# Side chains at the interface of a corrinoid protein binder

The target is dimethylamine corrinoid protein 2 from Methanosarcina acetivorans. Its binding site is a largely helical surface that mixes nonpolar side chains with polar and acidic ones. An 82-residue minibinder meets it mainly through helices 1 and 3.

Target sequence: MASKEELLQELSDAIVSCKKDRVIAAVEKAKEVMEPAEIIEKGLAAGMNQVGTLFERGKLFLPHVMMAADSMTAGVNILEAEMPAGTETKKLGVIVNGTVEGDVHDIGKSIVSTMLQSAGFEVHDIGRDVPIKNFVEKAKEVNADMIGLSALMTTTMQGQRDVIELLKEEGMRERVKVMVGGAPATQAWADKIGADCYAENASEAVAKAKELLLGK

Starting binder sequence: SLEEEISEIAEEAFRLLDELYNASEEEFEEIKEKFIKVFKKFRKLAKKIRKTGDKHLAFKYAKFLAKIIMNFFLILAKKAEQ

Computed backbone of the complex, before any changes:
């Protein structure tokens, strides 16, 4: 039987290893003997601080930090599913958010997702490098009110248009709002592809989501 | 309430992270210093939260903590590539 201290160390080591499956396995073991908050604070977050230290020392680079972040998110999601559904919170709307296929940039999208959640939206962050069809499929699954589409390269911006076209083909375009973002995207681009709005940053994304979904 | 305080300080931290992500080279260190001050304030909540024994509140705090730490290092790593 692994001790609590051994499990916390394994959680941290798993984050540093950048191996998502190892993090998932460590969380599954730890949840049998520790509260979810302790697993996150003393295990996963401690591991992420170590990743930060290694990065500052030049031992790790952006891809490692991204993989560690993905792994931590996976672990947190497992623990969130364990929490009782005790409080019915009225959500302002349902948003699917992701970075389009061929594009692996995730930082701005992750901040947007978190700020939308904090503002009271139900957010389904489906990650990065997301196939066009997966946006539409997820939107159907969760009855999304909005899809957020990030593209950080001019070559991947076409994925934003492709999602809009698929929504039209599926008969969903009029009931699902589309927000586009990412550094090469502009309001002119959003208008050209028929998106409902462009957001330059996370604060603007929250404001425009409220305007479009709540009439504010 | 403590739950409102957790949310308010976390929101300020995320606002500063958004600013940091979008910051010019000239602004970056100033915004980072502001973020660090807010993050220290957020970390001080841990002791208050443990005293409550409230498992849902502790989980809410821990989720924000994880997201704040994760995004901070992602932003630092992204800027270092430039």

All structures and binding changes described here are computational predictions, not experimental observations. Each design is made from, and compared with, the parent sequence, meaning the best binder so far. Substitutions always refer to the binder.

## The two contact helices

In the binder, Asp18 on helix 1 rests against target Ile111 and Ala202 and hydrogen-bonds to the backbone of Ala202 and Ser203. Phe73 on helix 3 lies over target Gly52. Is the D18E, F73W design predicted to bind more strongly or more weakly than the parent sequence?

Neither: it is about on par, and is not kept. Glu18 only grazes target Ile111, while Trp73 covers target Met48, Gly52, Phe55 and Glu56 and hydrogen-bonds to Asn49. A loss may offset a gain, or both may matter little.

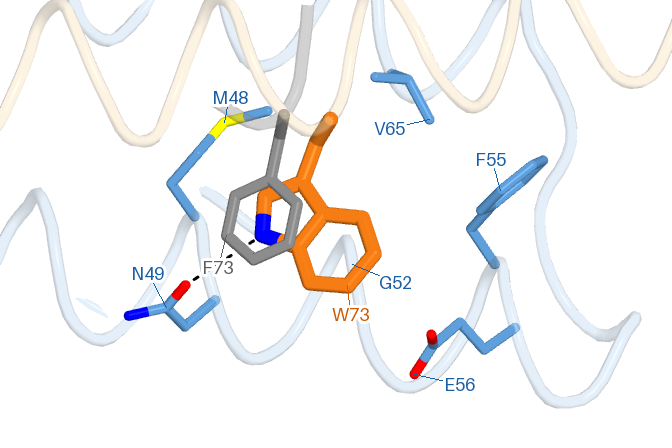
F73W beside target Met48, Asn49, Gly52, Phe55 and Glu56, with the old side chain gray, the new one orange and target residues blue. Dashes in these pictures mark polar contacts in a single prediction; the description keeps to bonds found in a majority of the models.

Is the binder improved by F73W alone, replacing the ring that lies over target Gly52?

It appears not; predicted binding hardly moves, and the parent sequence stays. The larger indole reaches target Met48 and Glu56 and hydrogen-bonds to Asn49, so added contact need not bring added benefit.

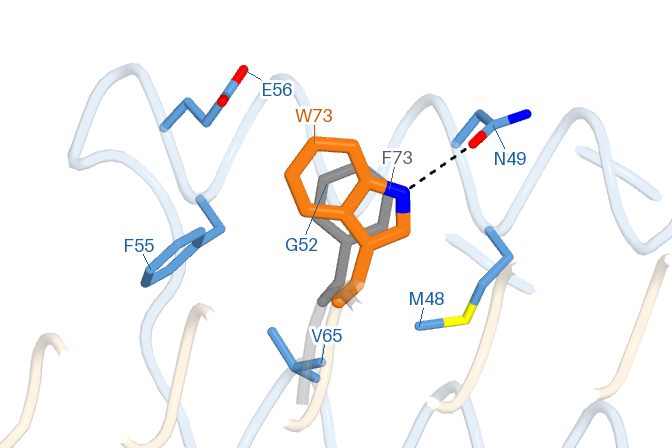
F73W with target Met48, Asn49, Gly52 and Glu56.

Binder Glu11 brushes target Ser118, Met70 sits against target Ala69, and Glu81 meets target Leu62. What's the verdict on E11S, M70Y and E81Y together?

Unfavorable: predicted binding is far weaker, and the design is dropped. Ser11 hydrogen-bonds to target Ser118, Tyr70 touches target Met48, Ala69 and Met72, and Tyr81 stays on target Leu62. Binder Leu74 loses target Ala69, suggesting that the rigid ring at 70 crowds its neighbors, though no single substitution can be blamed.

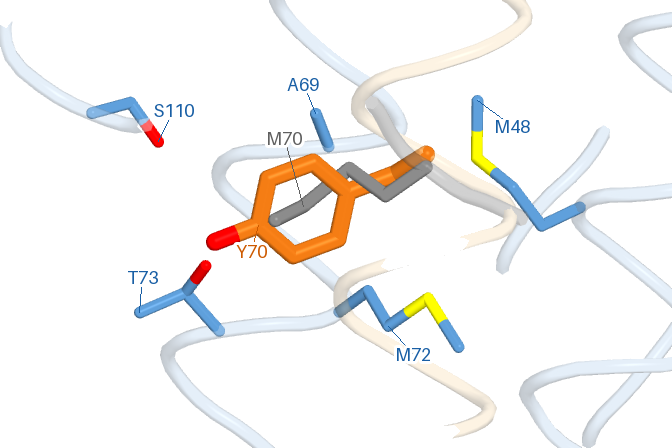
M70Y among target Met48, Ala69, Met72 and Thr73.

Binder Glu11 makes only glancing contact with target Ser118, as Asn71 does with target Ile107, Ser110 and Ile111. Is the E11M, N71L design a stronger or weaker binder?

Stronger, by prediction, and it becomes the parent sequence. Met11 lies across target Met115, Ser118 and Ala119, and Leu71 settles against target Ile111. Nonpolar side chains probably cover these surfaces without the cost of stripping water from polar groups. The gain belongs to the pair.

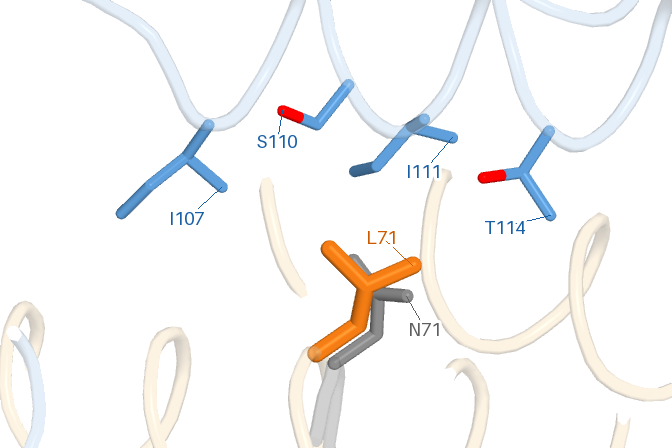
N71L facing target Ile107, Ser110, Ile111 and Thr114.

Binder Asp18 still touches target Ile111 and Ala202, with a hydrogen bond to the latter's backbone. Is the binder improved by D18E alone?

It appears so, with a slight predicted gain that is carried forward. Glu18 keeps those contacts and adds target Asn201, plausibly through its extra methylene. It made little contact when paired with F73W earlier, so its fit may depend on the surrounding sequence.

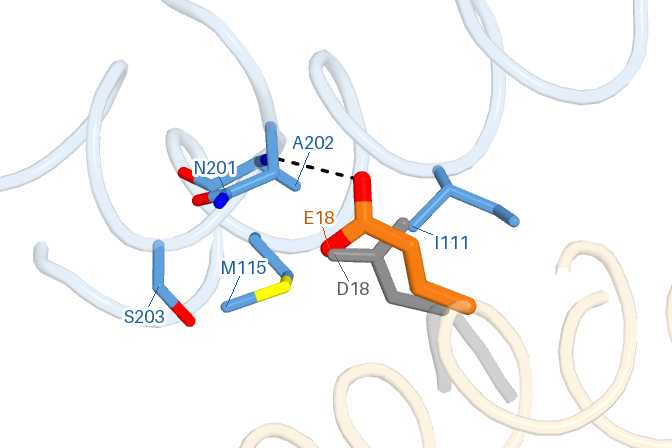
D18E near target Ile111, Asn201, Ala202 and Ser203.

## The ends of helix 3 and the middle of the interface

Binder His56 skims target Thr87, Phe73 touches target Gly52 and Glu56, and Lys78 leans on target Ile107. What's the verdict on H56Y, F73W and K78I?

Indifferent: no real change is predicted, and none is kept. Tyr56 meets target Met83 and Gly86 and hydrogen-bonds to the Pro84 backbone, Trp73 adds target Met48 and Asn49, and Ile78 adds target Leu62. Binder Lys67 loses its hydrogen bond to target Gln117, so gains and losses may cancel.

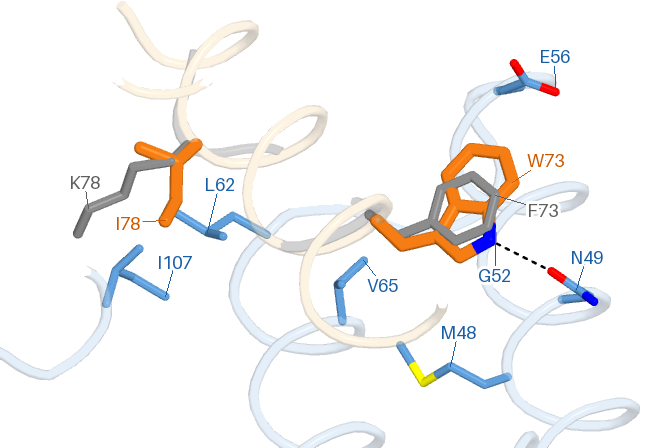
F73W and K78I with target Met48, Asn49, Gly52, Leu62 and Ile107.

Binder Met11 now rests on target Ser118 and Ala119, and Leu71 on target Ile111. Do M11E and L71N make a stronger or weaker binder?

Weaker, the prediction says, so Met11 and Leu71 remain. The restored glutamate and asparagine scarcely reach the target. This supports the inference that nonpolar packing helps at one or both positions.

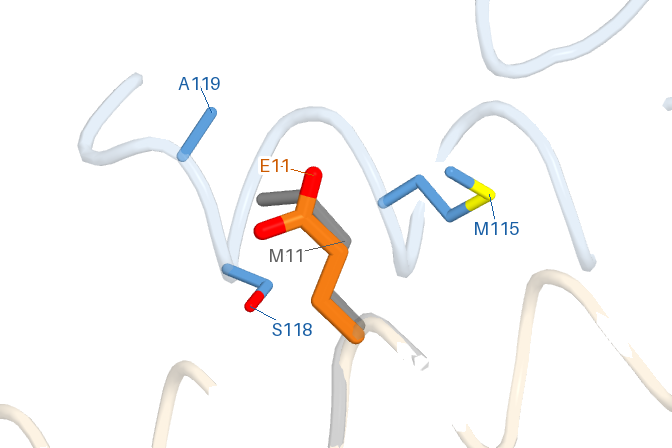
M11E beside target Met115, Ser118 and Ala119.

Is the binder improved by K78I alone, replacing the lysine that leans on target Ile107?

It appears not; predicted binding worsens, and Lys78 stays. Ile78 touches target Leu62 as well as Ile107, but helix 1 loses contact with target Met115, Ala119 and Asn201 at binder positions 15, 11 and 18. Isoleucine branches close to the backbone and may sit awkwardly here, a cost that its earlier companions H56Y and F73W could have masked.

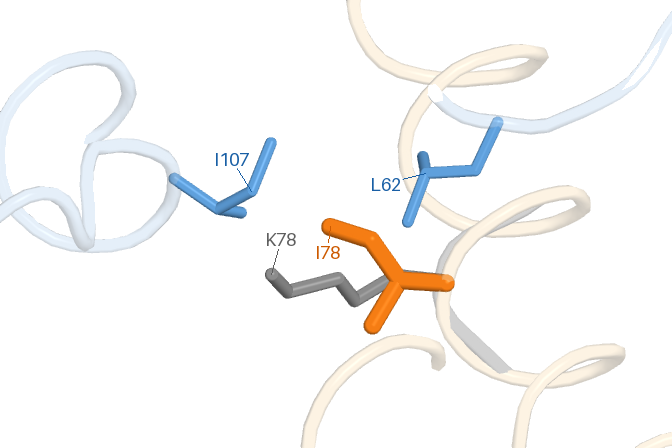
K78I with target Leu62 and Ile107.

Binder Ser7 grazes target Ser118, His56 grazes target Thr87, and Phe73 lies on target Gly52 and Glu56. What's the verdict on S7N, H56R and F73W?

Indifferent: computed binding is much the same, and the parent sequence stands. Asn7 remains marginal, Arg56 rests on target Thr87, and Trp73 again spreads out and hydrogen-bonds to target Asn49. Small losses elsewhere, including binder Lys78 leaving target Ile107, may balance these additions.

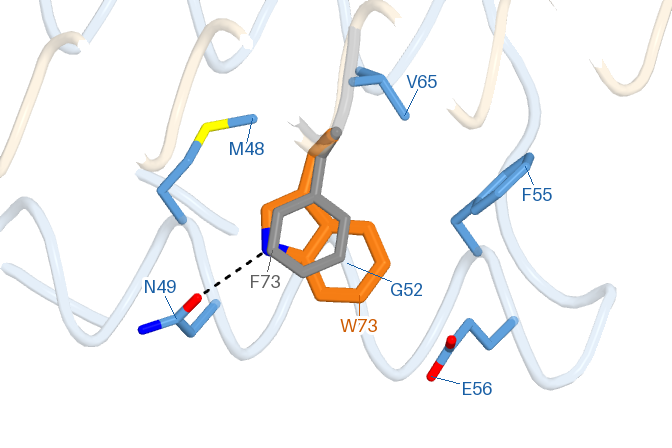
F73W among target Met48, Asn49, Gly52, Phe55 and Glu56.

Binder Lys67 lies against target Thr114 and hydrogen-bonds to Gln117. Is the K67M design stronger or weaker than the parent sequence?

Neither; it is predicted to be about level and is set aside. Met67 keeps target Thr114 and reaches Val76 but gives up the hydrogen bond, apparently an even trade of polar for nonpolar contact.

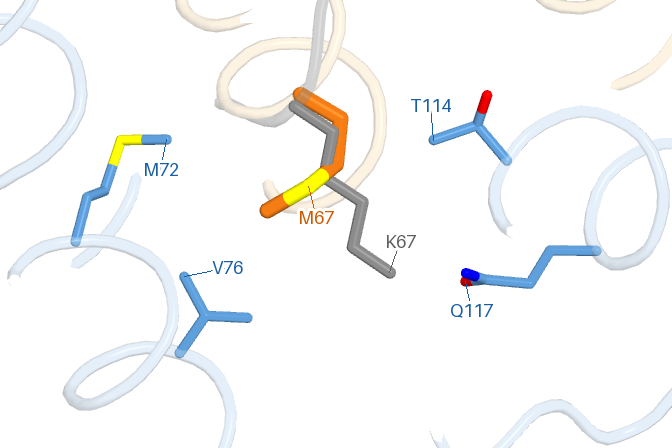
K67M near target Met72, Val76, Thr114 and Gln117.

Does K78L, another replacement for the lysine against target Ile107, improve the binder?

It appears not; modelled binding is essentially unchanged, and lysine is retained. Leu78 touches target Leu62 and Ile107, just as isoleucine did. These contacts do not explain why the isomers differ, although leucine's greater ease in a helix might.

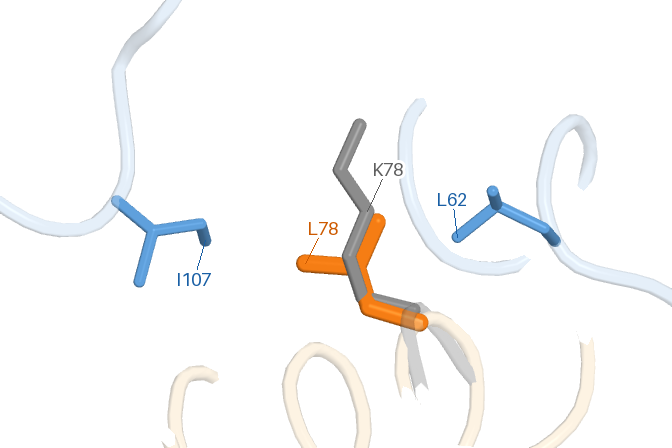
K78L with target Leu62 and Ile107.

Binder His56 lightly touches target Thr87, while Met70 nestles against target Ala69 and Met72. What's the verdict on H56R with M70K?

Unfavorable: a large loss of binding is predicted, and both are discarded. Arg56 meets target Met83 and Thr87, while Lys70 keeps target Ala69, loses Met72 and hydrogen-bonds to Thr73. Binder Lys55 also loses its salt bridge to target Glu35. Since H56R was tolerated in an earlier combination, the likelier cause is a charge at 70 in largely nonpolar surroundings.

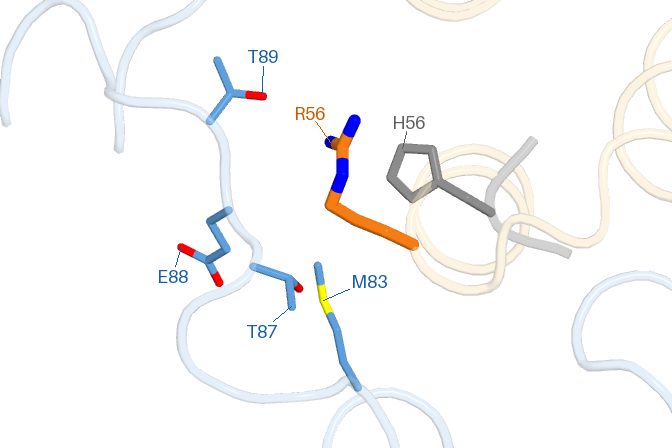
H56R beside target Met83, Thr87, Glu88 and Thr89.

The parent sequence still has His56 near target Thr87, Met70 on target Ala69 and Met72, and Phe73 on target Gly52 and Glu56. Do H56R, M70A and F73W make it stronger or weaker?

Neither, by prediction, and the design is not adopted. Arg56 forms a salt bridge with target Glu88, Ala70 hardly reaches the target, and Trp73 makes its usual broad contact. Position 70 seems to tolerate a small side chain better than a charged or bulky one, though the accompanying substitutions may compensate.

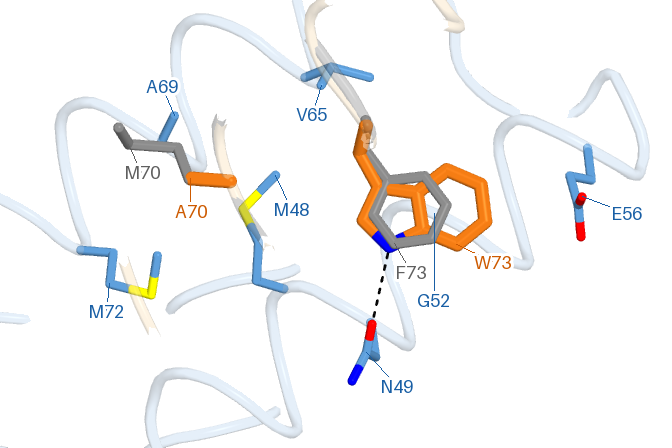
F73W and M70A with target Met48, Asn49, Gly52, Ala69 and Met72.

## Helix 1 and its neighbors

Binder Arg15 lies along target Met115. Is the binder improved by R15M?

It appears not; the prediction barely shifts, and Arg15 stays. Met15 touches the same target methionine, suggesting that either long side chain can supply this contact and that the charge matters little.

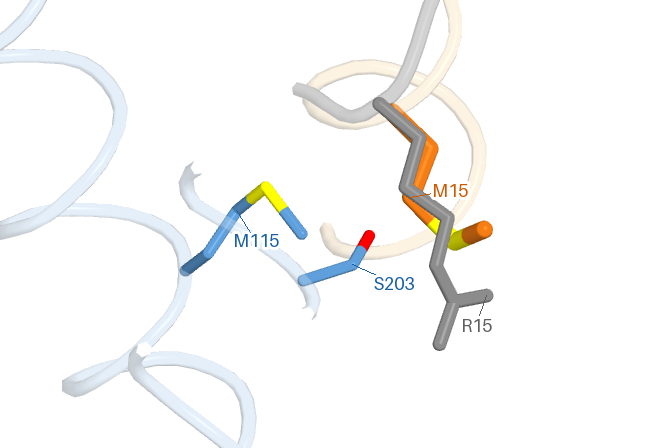
R15M near target Met115 and Ser203.

Binder Glu3 only skims target Thr89. What's the verdict on E3Q?

Indifferent: no real change in binding is expected, and Glu3 is kept. Gln3 is just as loosely associated with target Thr89, so removing a charge at this fringe probably has little to act on.

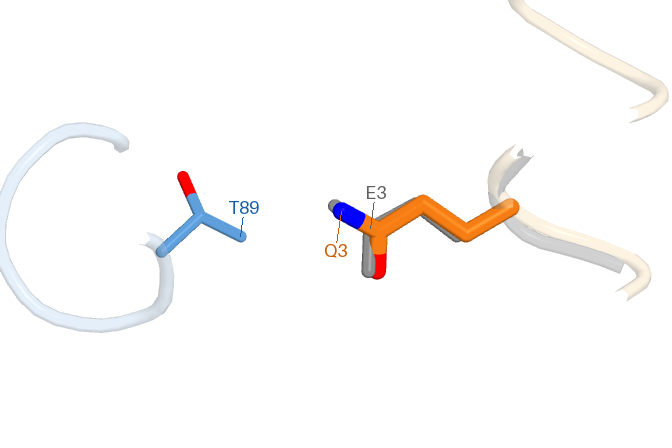
E3Q beside target Thr89.

Binder Phe64, on helix 3, rests against target Ser118. Is the F64W design a stronger or weaker binder?

Weaker, as computed, and it is dropped. Trp64 adds target Gln117, but binder Met11 loses target Ala119, Arg15 loses target Met115, and Ala66 loses target Met72. The larger ring may act as a wedge that loosens nearby packing.

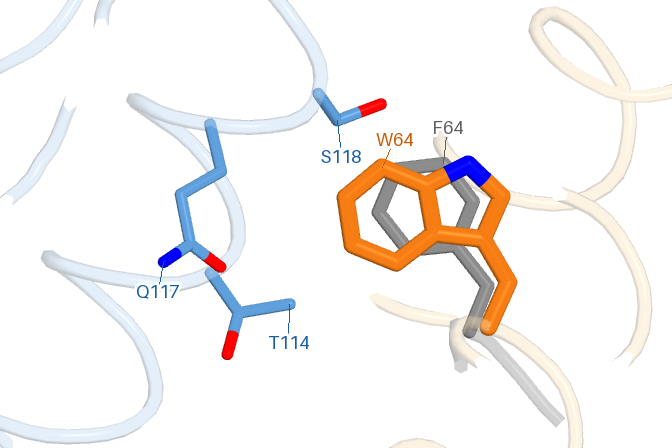
F64W facing target Thr114, Gln117 and Ser118.

Binder Glu18 touches target Ile111, Asn201 and Ala202 and hydrogen-bonds to the Ala202 backbone. Ile75 grazes target Ile107 and Ile111, and Glu81 meets target Leu62. Is the binder improved by E18F, I75M and E81N?

It appears not; predicted binding weakens, and the parent sequence stays. Phe18 keeps the same neighbors but cannot make the hydrogen bond, Met75 finds no lasting contact, and Asn81 remains on target Leu62. The lost bond is a plausible cause, though the substitutions are not separated.

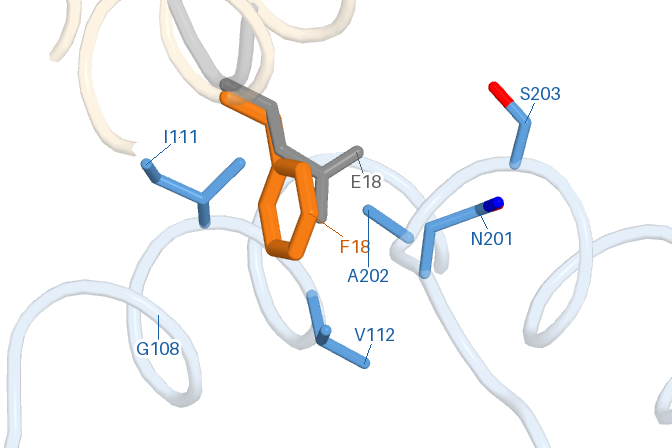
E18F among target Ile111, Asn201, Ala202 and Ser203.

## Aromatic positions along helix 3

Binder Tyr61 brushes target Glu41, Lys67 touches target Thr114 and hydrogen-bonds to Gln117, and Phe73 lies on target Gly52 and Glu56. What's the verdict on Y61W, K67F and F73W?

Favorable: stronger binding is predicted, and all three enter the parent sequence. Trp61 rests against target Glu41, Phe67 spans target Met72 and Thr114, and Trp73 covers target Met48, Gly52, Phe55 and Glu56 while hydrogen-bonding to Asn49. Binder Lys63 takes over the bond to target Gln117. The rings probably fill the interface more completely. F73W alone was neutral earlier, which points toward positions 61 and 67 or a combined effect.

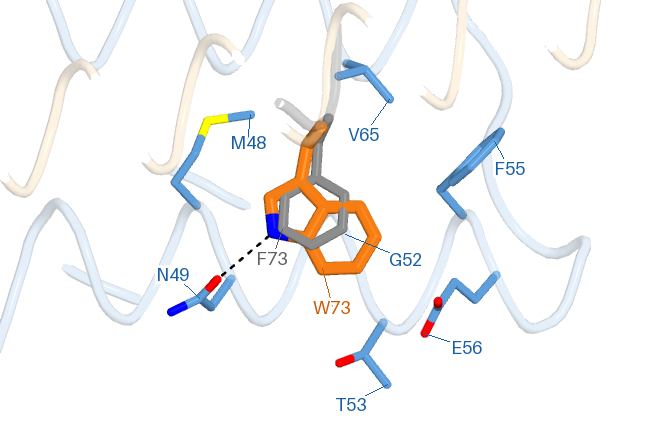
F73W against target Met48, Asn49, Gly52, Phe55 and Glu56.

Binder Arg15 now only grazes target Met115 and Ser203. Phe59 sits among target Pro36, Ile40, Leu79, Glu80 and Met83, and Trp61 lies on target Glu41. Do R15W, F59V and W61V give a stronger or weaker binder?

Far weaker, by prediction, and none is kept. Trp15 hydrogen-bonds to target Ser203, but Val59 reaches only target Ala37 and Met83, and Val61 has no consistent partner. Binder Met11 also slips off target Ser118 and Ala119. Underfilling the mostly hydrophobic pocket around position 59 is a likely cause, although the other substitutions may contribute.

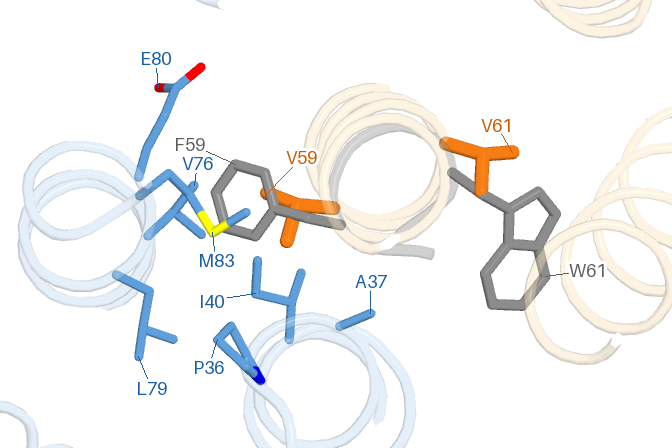
F59V and W61V with target Pro36, Ala37, Ile40, Leu79, Glu80 and Met83.

## The whole interface

The best design carries E11M, D18E, Y61W, K67F, N71L and F73W. It is predicted to bind far better than the starting binder, and its interface is modelled with confidence.

Its sequence: SLEEEISEIAMEAFRLLEELYNASEEEFEEIKEKFIKVFKKFRKLAKKIRKTGDKHLAFKWAKFLAFIIMLFWLILAKKAEQ

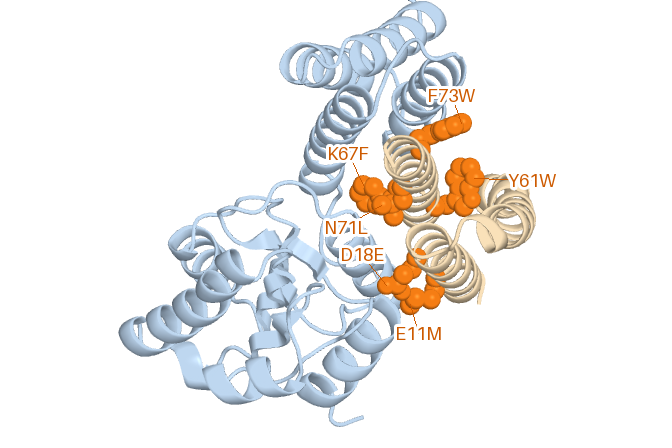
The final complex, with the target pale blue, the binder pale orange and side chains that differ from the start shown as orange spheres.

The predictions favor a largely nonpolar face on binder helix 3. Phe59 fills the pocket by target Ile40, Leu79 and Met83, Met70 meets target Ala69 and Met72, and Leu71 covers target Ile111. Aromatic residues at 61, 67 and 73 help as a group. Leu74 and Ala77 pack around target Val65, and Lys55 and Lys63 pair with target Glu35 and Glu80, although these four binder positions were never varied.

On binder helix 1, the predictions favor methionine at 11, introduced together with Leu71, against target Met115, Ser118 and Ala119. At 18 they favor an acidic side chain that can hydrogen-bond to the target Ala202 backbone, with glutamate slightly ahead of aspartate.

They disfavor tryptophan at binder position 64, isoleucine at 78, and a return to polar residues at both 11 and 71. Less directly, combined substitutions argue against lysine or tyrosine at 70, phenylalanine at 18, and shrinking the rings at 59 and 61. Overall, the predictions favor side chains that fit this target's nonpolar patches while preserving the packing and hydrogen bonds around them.